Mutating an antibody Fv against a bacterial thiamine-binding domain protein

Target, a bacterial protein containing a thiamine-binding protein domain: MAIMDISIVPIGTNKTSVSEYLVNAIKILQEKGAKYHICPMGTVVEGEVNDLYDYARTMHEEVFCDIDVQRVVVTIKIDDRRDIHAVTMEKKVKSLGDKVRYKK

Starting Fv, heavy chain (HC) and light chain (LC) variable domains: VH: QVQLVESGGGVVQPGRSLRLSCAASGFTIINHDMHWVRQAPGKGLEWVAVMERGGGSTDYVDSVKGRFTISRDNSKNTLYLQMNRLRAEDTAVYYCARLRTPTPYLRSKQSLSTKAVWGQGTTVTVSS VL: DIQMTQSPSSLSASVGDRVTITCRASQGIDIFLGWYQQKPGKAPKRLIYAADSLESGVPSRFSGSGSGTEFTLTISSVQPEDFVTYYCLQVDTLPLTFGGGTKVEIK

The site is mostly helical, taking in target residues from N24 to K32 and from D54 to C65, and it runs on into a loop around D68. It mixes acidic side chains such as E31, E61 and E62 with greasier ones such as I28, Y55 and F64. Antibody residues carry a chain label, residues without one belong to the target, and numbering is sequential along each chain rather than by an antibody scheme.

At the start, CDR-H1 meets F64, C65, D68 and V69, HC R53 in CDR-H2 pairs with E61, and the long CDR-H3 covers the rest of the site. The LC has no steady contact. All structures and binding effects described here are predicted by computation, and none is measured. Each candidate is compared with the parent sequence, the best design up to that point.

Candidate 1. HC S113R, in CDR-H3, is predicted to stabilize the complex. The serine only grazes N24, whereas the arginine packs against it and forms salt bridges with E62 and D66. Nearby, HC S111 gains a hydrogen bond to E62. A long, positive side chain plausibly suits this spot because it can reach acids that serine cannot. This candidate becomes the parent sequence.

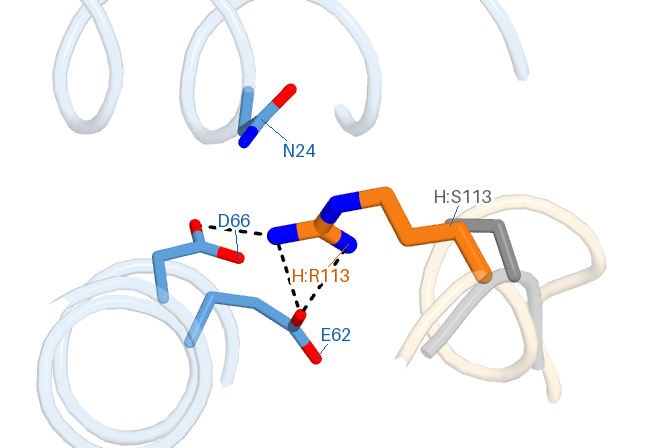
HC S113R with target N24, E62 and D66, showing the old side chain in gray, the new one in orange and the target residues in blue. Here and below, any dashes link polar atoms that lie close in one sampled model; the description keeps to bonds found in a majority of the models.

Candidate 2. HC R100A, also in CDR-H3, is expected to hurt. The arginine forms a salt bridge with E62, and alanine has no lasting contact with the target. HC R53 leaves E61 to pair with E62 and lie against C65. The likely cost is that one arginine now covers for another, leaving E61 without its partner. The parent sequence is kept.

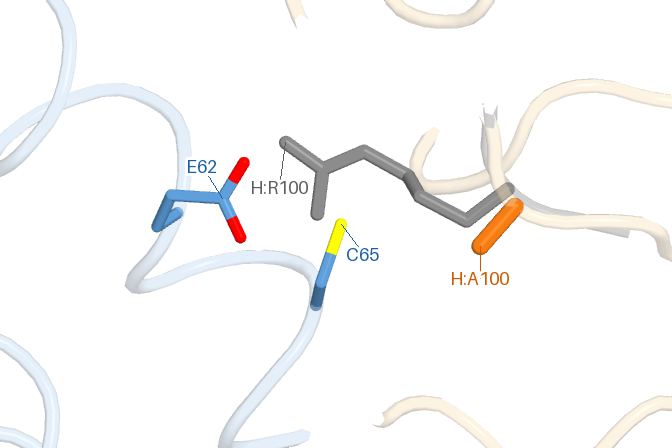
HC R100A beside target E62 and C65.

Candidate 3. HC R100Y is predicted to be very harmful. Tyrosine packs on E62 and hydrogen bonds to it, but carries no charge, and HC R53 again moves from E61 to E62. Further along the loop, HC Y105 and HC L106 gain contacts with R57 while losing their packing on T58 and K32, respectively. Both replacements suggest that HC position 100 needs its positive charge, and the ring may do extra damage by displacing the loop. The arginine stays.

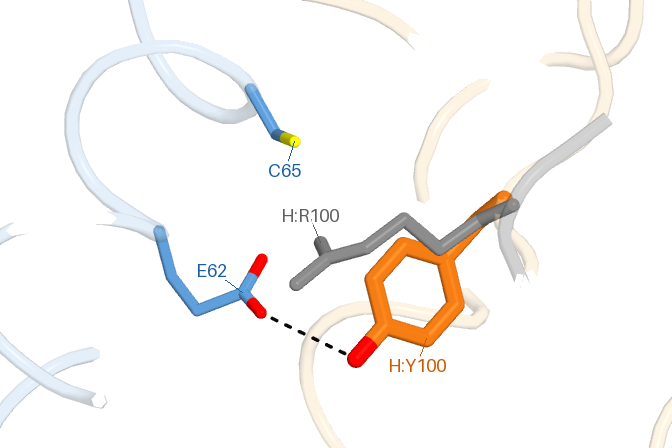
HC R100Y with target E62 and C65.

Candidate 4. With HC T114W in CDR-H3, the complex is predicted to be destabilized. Threonine just brushes C65, while tryptophan packs on C65 and D66, and HC N31 gains a hydrogen bond to the F64 backbone. However, the salt bridge from HC R53 to E61 disappears, as does the packing of HC L106 on D54. The added bulk seems to disturb more than it contributes, and the mutation is dropped.

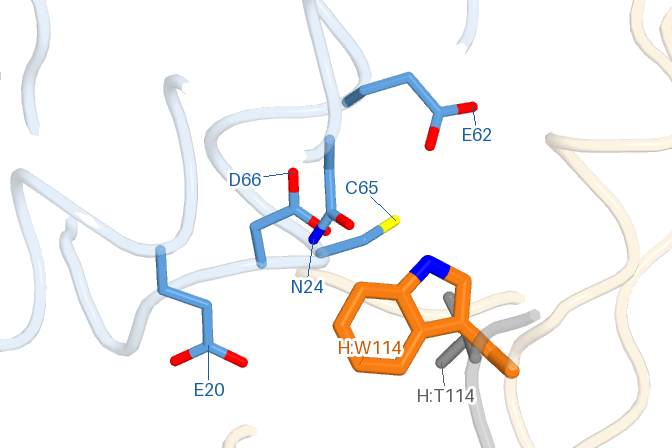
HC T114W among target E20, N24, E62, C65 and D66.

Candidate 5. HC F27Y and HC N31D in CDR-H1, combined with HC L106S in CDR-H3, are expected to hurt badly. No reliable binding mode emerges, so only the old contacts can be read. In the parent sequence HC F27 scarcely reaches D68, HC N31 packs on F64 and hydrogen bonds to the V69 backbone, and HC L106 rests on K32, D54, Y55 and T58. Aspartate would bring negative charge near an acidic loop, and serine would remove a broad nonpolar contact. This candidate cannot apportion the blame, and none of its mutations is kept.

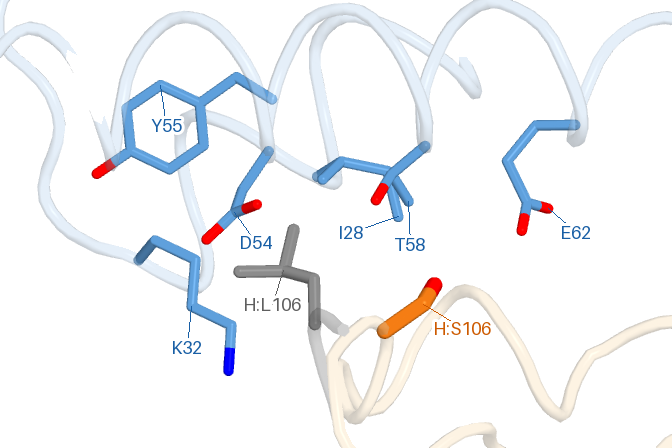
HC L106S, laid onto the parent's pose, with target I28, K32, D54, Y55, T58 and E62.

Candidate 6. The combination of HC F27L, HC Y105H and HC R113N is predicted to destabilize the complex severely. Again the antibody cannot be placed with confidence. HC F27 has little direct contact to lose, but histidine shrinks the ring that lies on R57 and T58, and asparagine cannot form the arginine's salt bridges with E62 and D66. Any of the mutations could contribute, and the parent sequence stands.

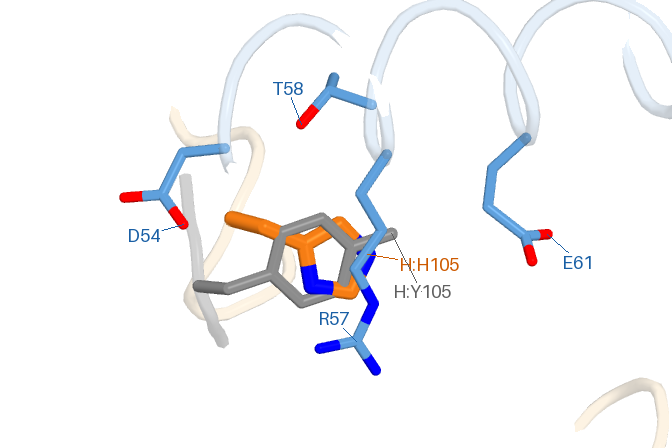
HC Y105H, overlaid on the parent's pose, with target D54, R57, T58 and E61.

Candidate 7. HC Y105I is predicted to be strongly harmful. Tyrosine lies against R57 and T58, whereas isoleucine packs only on D54, a contact that HC L106 in turn loses. A flat ring can spread along an arginine side chain in a way that a short, branched group cannot, so hydrophobicity alone appears insufficient here. The tyrosine is retained.

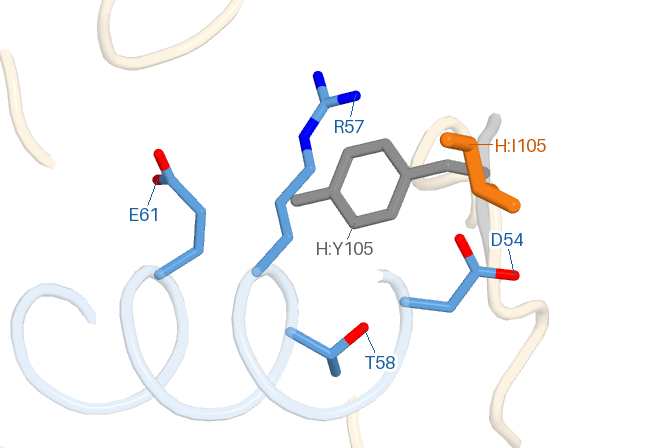
HC Y105I near target D54, R57, T58 and E61.

Candidate 8. On its own, HC L106S is expected to hurt a great deal. Leucine nestles among K32, D54, Y55 and T58, bridging both helical stretches, while serine makes only glancing contact with T58 and E62. Its neighbors suffer too: HC Y105 comes off T58, and HC R107 loses its backbone hydrogen bond to K32. The leucine probably anchors this part of the loop. Its loss could account for much of the outcome of candidate 5, though that does not clear the CDR-H1 mutations. The parent sequence is unchanged.

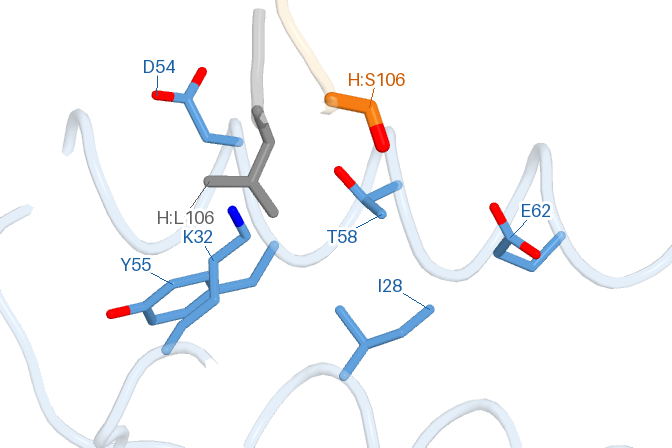
HC L106S among target I28, K32, D54, Y55, T58 and E62.

Candidate 9. HC R53Y, in CDR-H2, is predicted to be harmful. The salt bridge with E61 gives way to a hydrogen bond and packing on the same glutamate. Elsewhere HC T28 gains a hydrogen bond to Q70, and HC Q110 loses its backbone hydrogen bond to E31. As at HC position 100, a neutral ring seems a poor substitute for a positive charge facing an acid. The mutation is not carried forward.

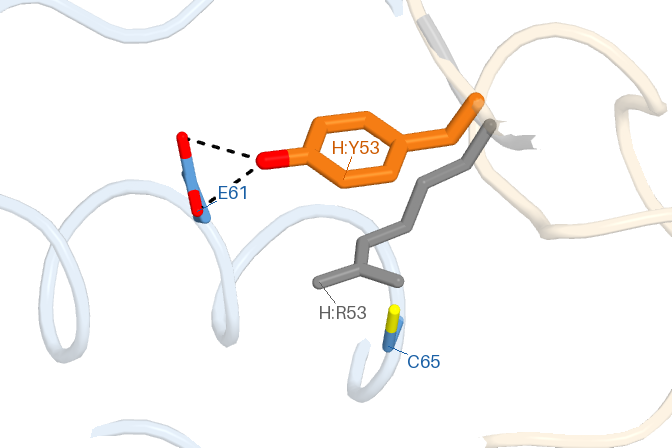
HC R53Y with target E61 and C65.

Candidate 10. Together, HC Q110I, HC L112M and HC R113S, all in CDR-H3, are expected to help. Glutamine packs on K27 and I28 and makes a backbone hydrogen bond to E31. Isoleucine gives up that bond but packs more widely, on N24, K27, I28 and E31. Neither leucine nor methionine at HC position 112 holds a steady contact. The return to serine at HC position 113 surrenders the salt bridges with E62 and D66 and leaves a faint touch on N24. Better nonpolar packing around I28 is a reasonable explanation for the net gain, but no candidate isolates it. All three mutations enter the parent sequence.

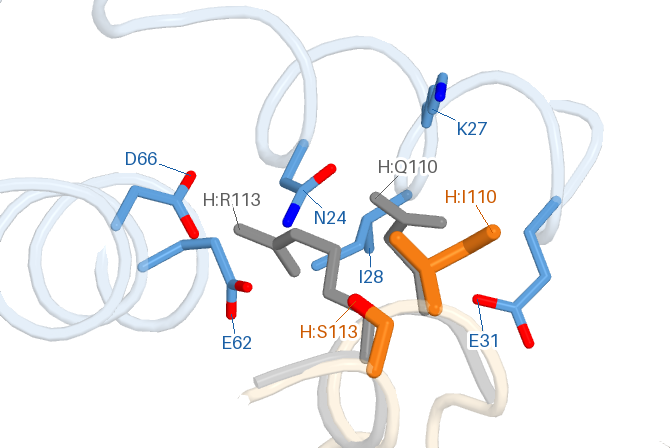
HC Q110I and HC R113S with target N24, K27, I28, E31, E62 and D66.

Candidate 11. For HC R107M in CDR-H3, the prediction is a large destabilization of the complex. The arginine's contact is a backbone hydrogen bond to K32, which methionine could in principle keep, yet no dependable pose is found. The contacts do not explain this result. The side chain may support the loop's shape or supply useful charge near an acidic surface, and it stays in place.

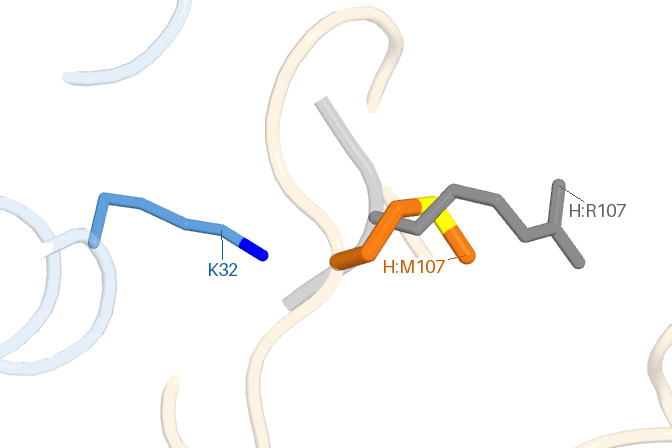
HC R107M, laid onto the parent's pose, beside target K32.

Candidate 12. HC S113Y is expected to hurt severely. Serine sits at the edge of contact with N24, and with tyrosine the binding mode becomes uncertain. Size alone is an unlikely cause, since arginine is accommodated here in candidate 1, albeit in a different background. A rigid, uncharged ring may be unable to bend toward the acids as arginine does. The serine is kept.

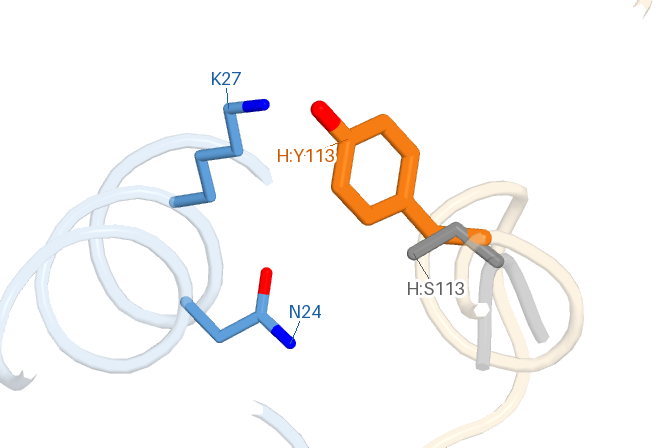
HC S113Y next to target N24 and K27.

Candidate 13. HC N31R, in CDR-H1, is predicted to be highly harmful. Asparagine fits against F64 and hydrogen bonds to the V69 backbone, while the arginine variant has no trustworthy placement. Bonding to a backbone demands a particular reach, which the longer side chain probably overshoots. Positive charge is evidently not welcome everywhere on this acidic site, and the parent sequence remains.

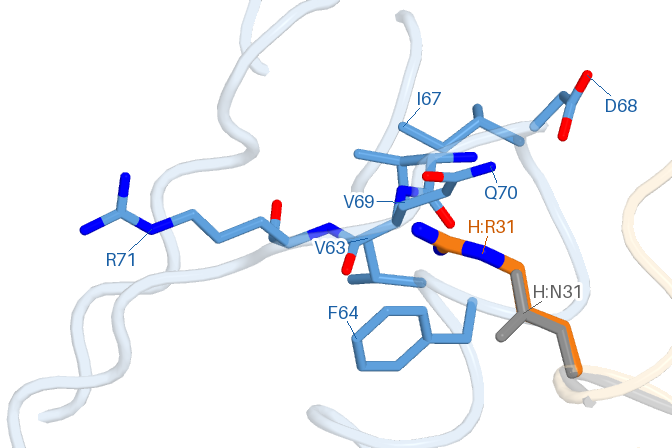
HC N31R, overlaid on the parent's pose, with target F64, I67, D68, V69, Q70 and R71.

Candidate 14. HC S108E, in CDR-H3, is predicted to destabilize the complex greatly. The serine hydrogen bonds to E31, and the glutamate variant yields no convincing pose. A larger, negative group facing E31 would be expected to repel it and crowd the adjoining loop. The mutation is discarded.

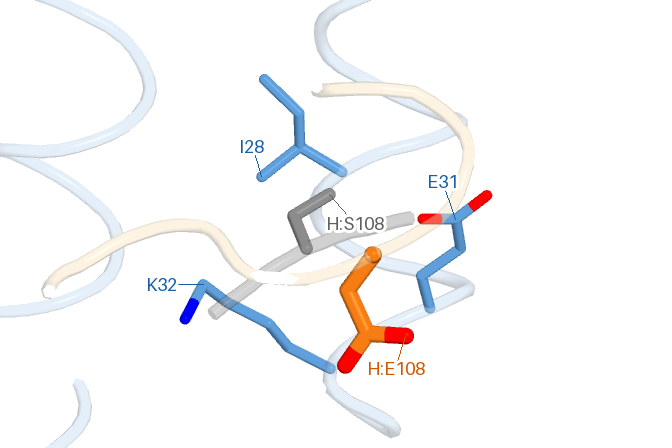
HC S108E with target I28, E31 and K32.

Candidate 15. HC Y105W is predicted to be harmless, with no clear gain either. In the current parent sequence tyrosine packs on D54, R57 and T58. Tryptophan keeps the packing on D54 and R57 and hydrogen bonds to T58. Set beside the isoleucine result, this suggests that a large aromatic face is what counts. The tyrosine stays.

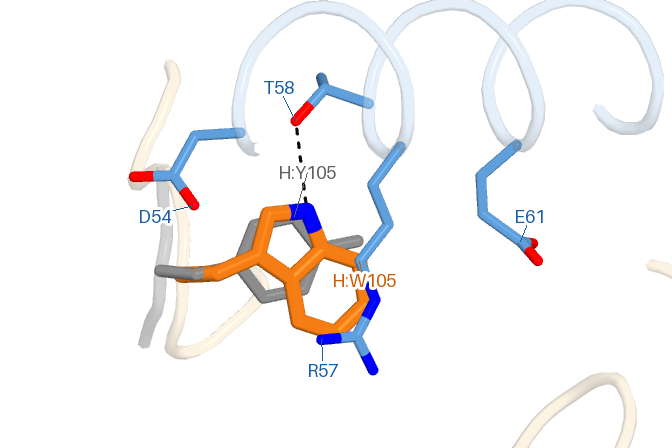
HC Y105W against target D54, R57, T58 and E61.

Candidate 16. HC Y105E is expected to hurt considerably. Glutamate forms no salt bridge with R57, and the packing on D54, R57 and T58 is replaced by a backbone hydrogen bond to K32. HC L106 slides from K32 and Y55 onto I28, HC R53 trades E61 for packing on C65, and HC T114 hydrogen bonds to the C65 backbone. Losing the ring while adding an acid near D54 and E61 probably shifts the whole interface. The parent sequence is retained.

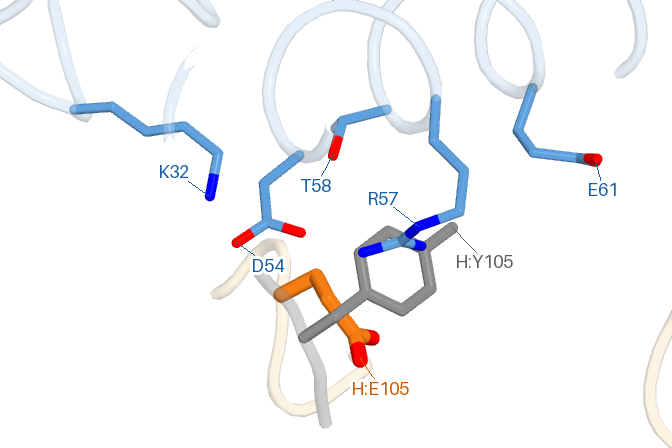
HC Y105E with target K32, D54, R57, T58 and E61.

The best design overall is candidate 10: VH: QVQLVESGGGVVQPGRSLRLSCAASGFTIINHDMHWVRQAPGKGLEWVAVMERGGGSTDYVDSVKGRFTISRDNSKNTLYLQMNRLRAEDTAVYYCARLRTPTPYLRSKISMSTKAVWGQGTTVTVSS VL: DIQMTQSPSSLSASVGDRVTITCRASQGIDIFLGWYQQKPGKAPKRLIYAADSLESGVPSRFSGSGSGTEFTLTISSVQPEDFVTYYCLQVDTLPLTFGGGTKVEIK

It differs from the start only by HC Q110I and HC L112M, since HC position 113 returns to serine. It is predicted to bind far better than the starting Fv, with moderate confidence in the modelled interface.

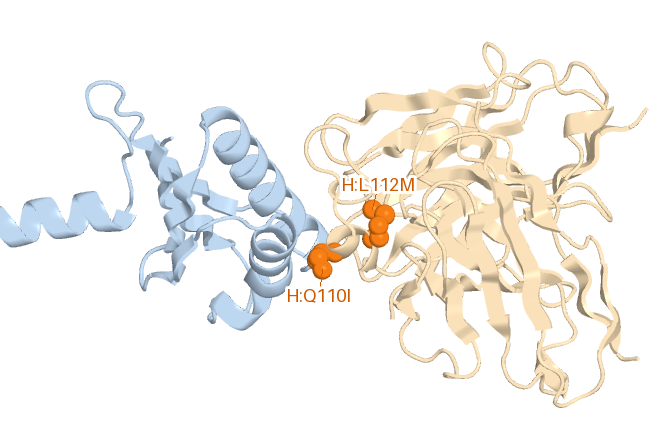
The whole final complex, with the target in pale blue, the antibody in pale orange and the side chains that differ from the start as orange spheres.

For this target, the predictions favor a CDR-H3 that packs closely on the helices, with a large aromatic, tyrosine or tryptophan, at HC position 105 over D54, R57 and T58, and HC L106 against K32, Y55 and T58. They also favor HC I110 over N24, K27, I28 and E31, though it is only tested alongside HC M112. The acids E61 and E62 are best met by HC R53 and HC R100, and compact polar side chains suit HC N31 at the V69 backbone and HC S108 at E31. HC R107 is worth keeping for reasons the contacts leave unclear, while arginine at HC position 113 helps in the starting background but is not required. The changes predicted to weaken binding, and so to avoid, are neutralizing the arginines at HC positions 53, 100 and 107, placing glutamate at HC positions 105 or 108, shrinking HC Y105 or HC L106, and adding arginine at HC position 31 or bulky rings at HC positions 113 and 114.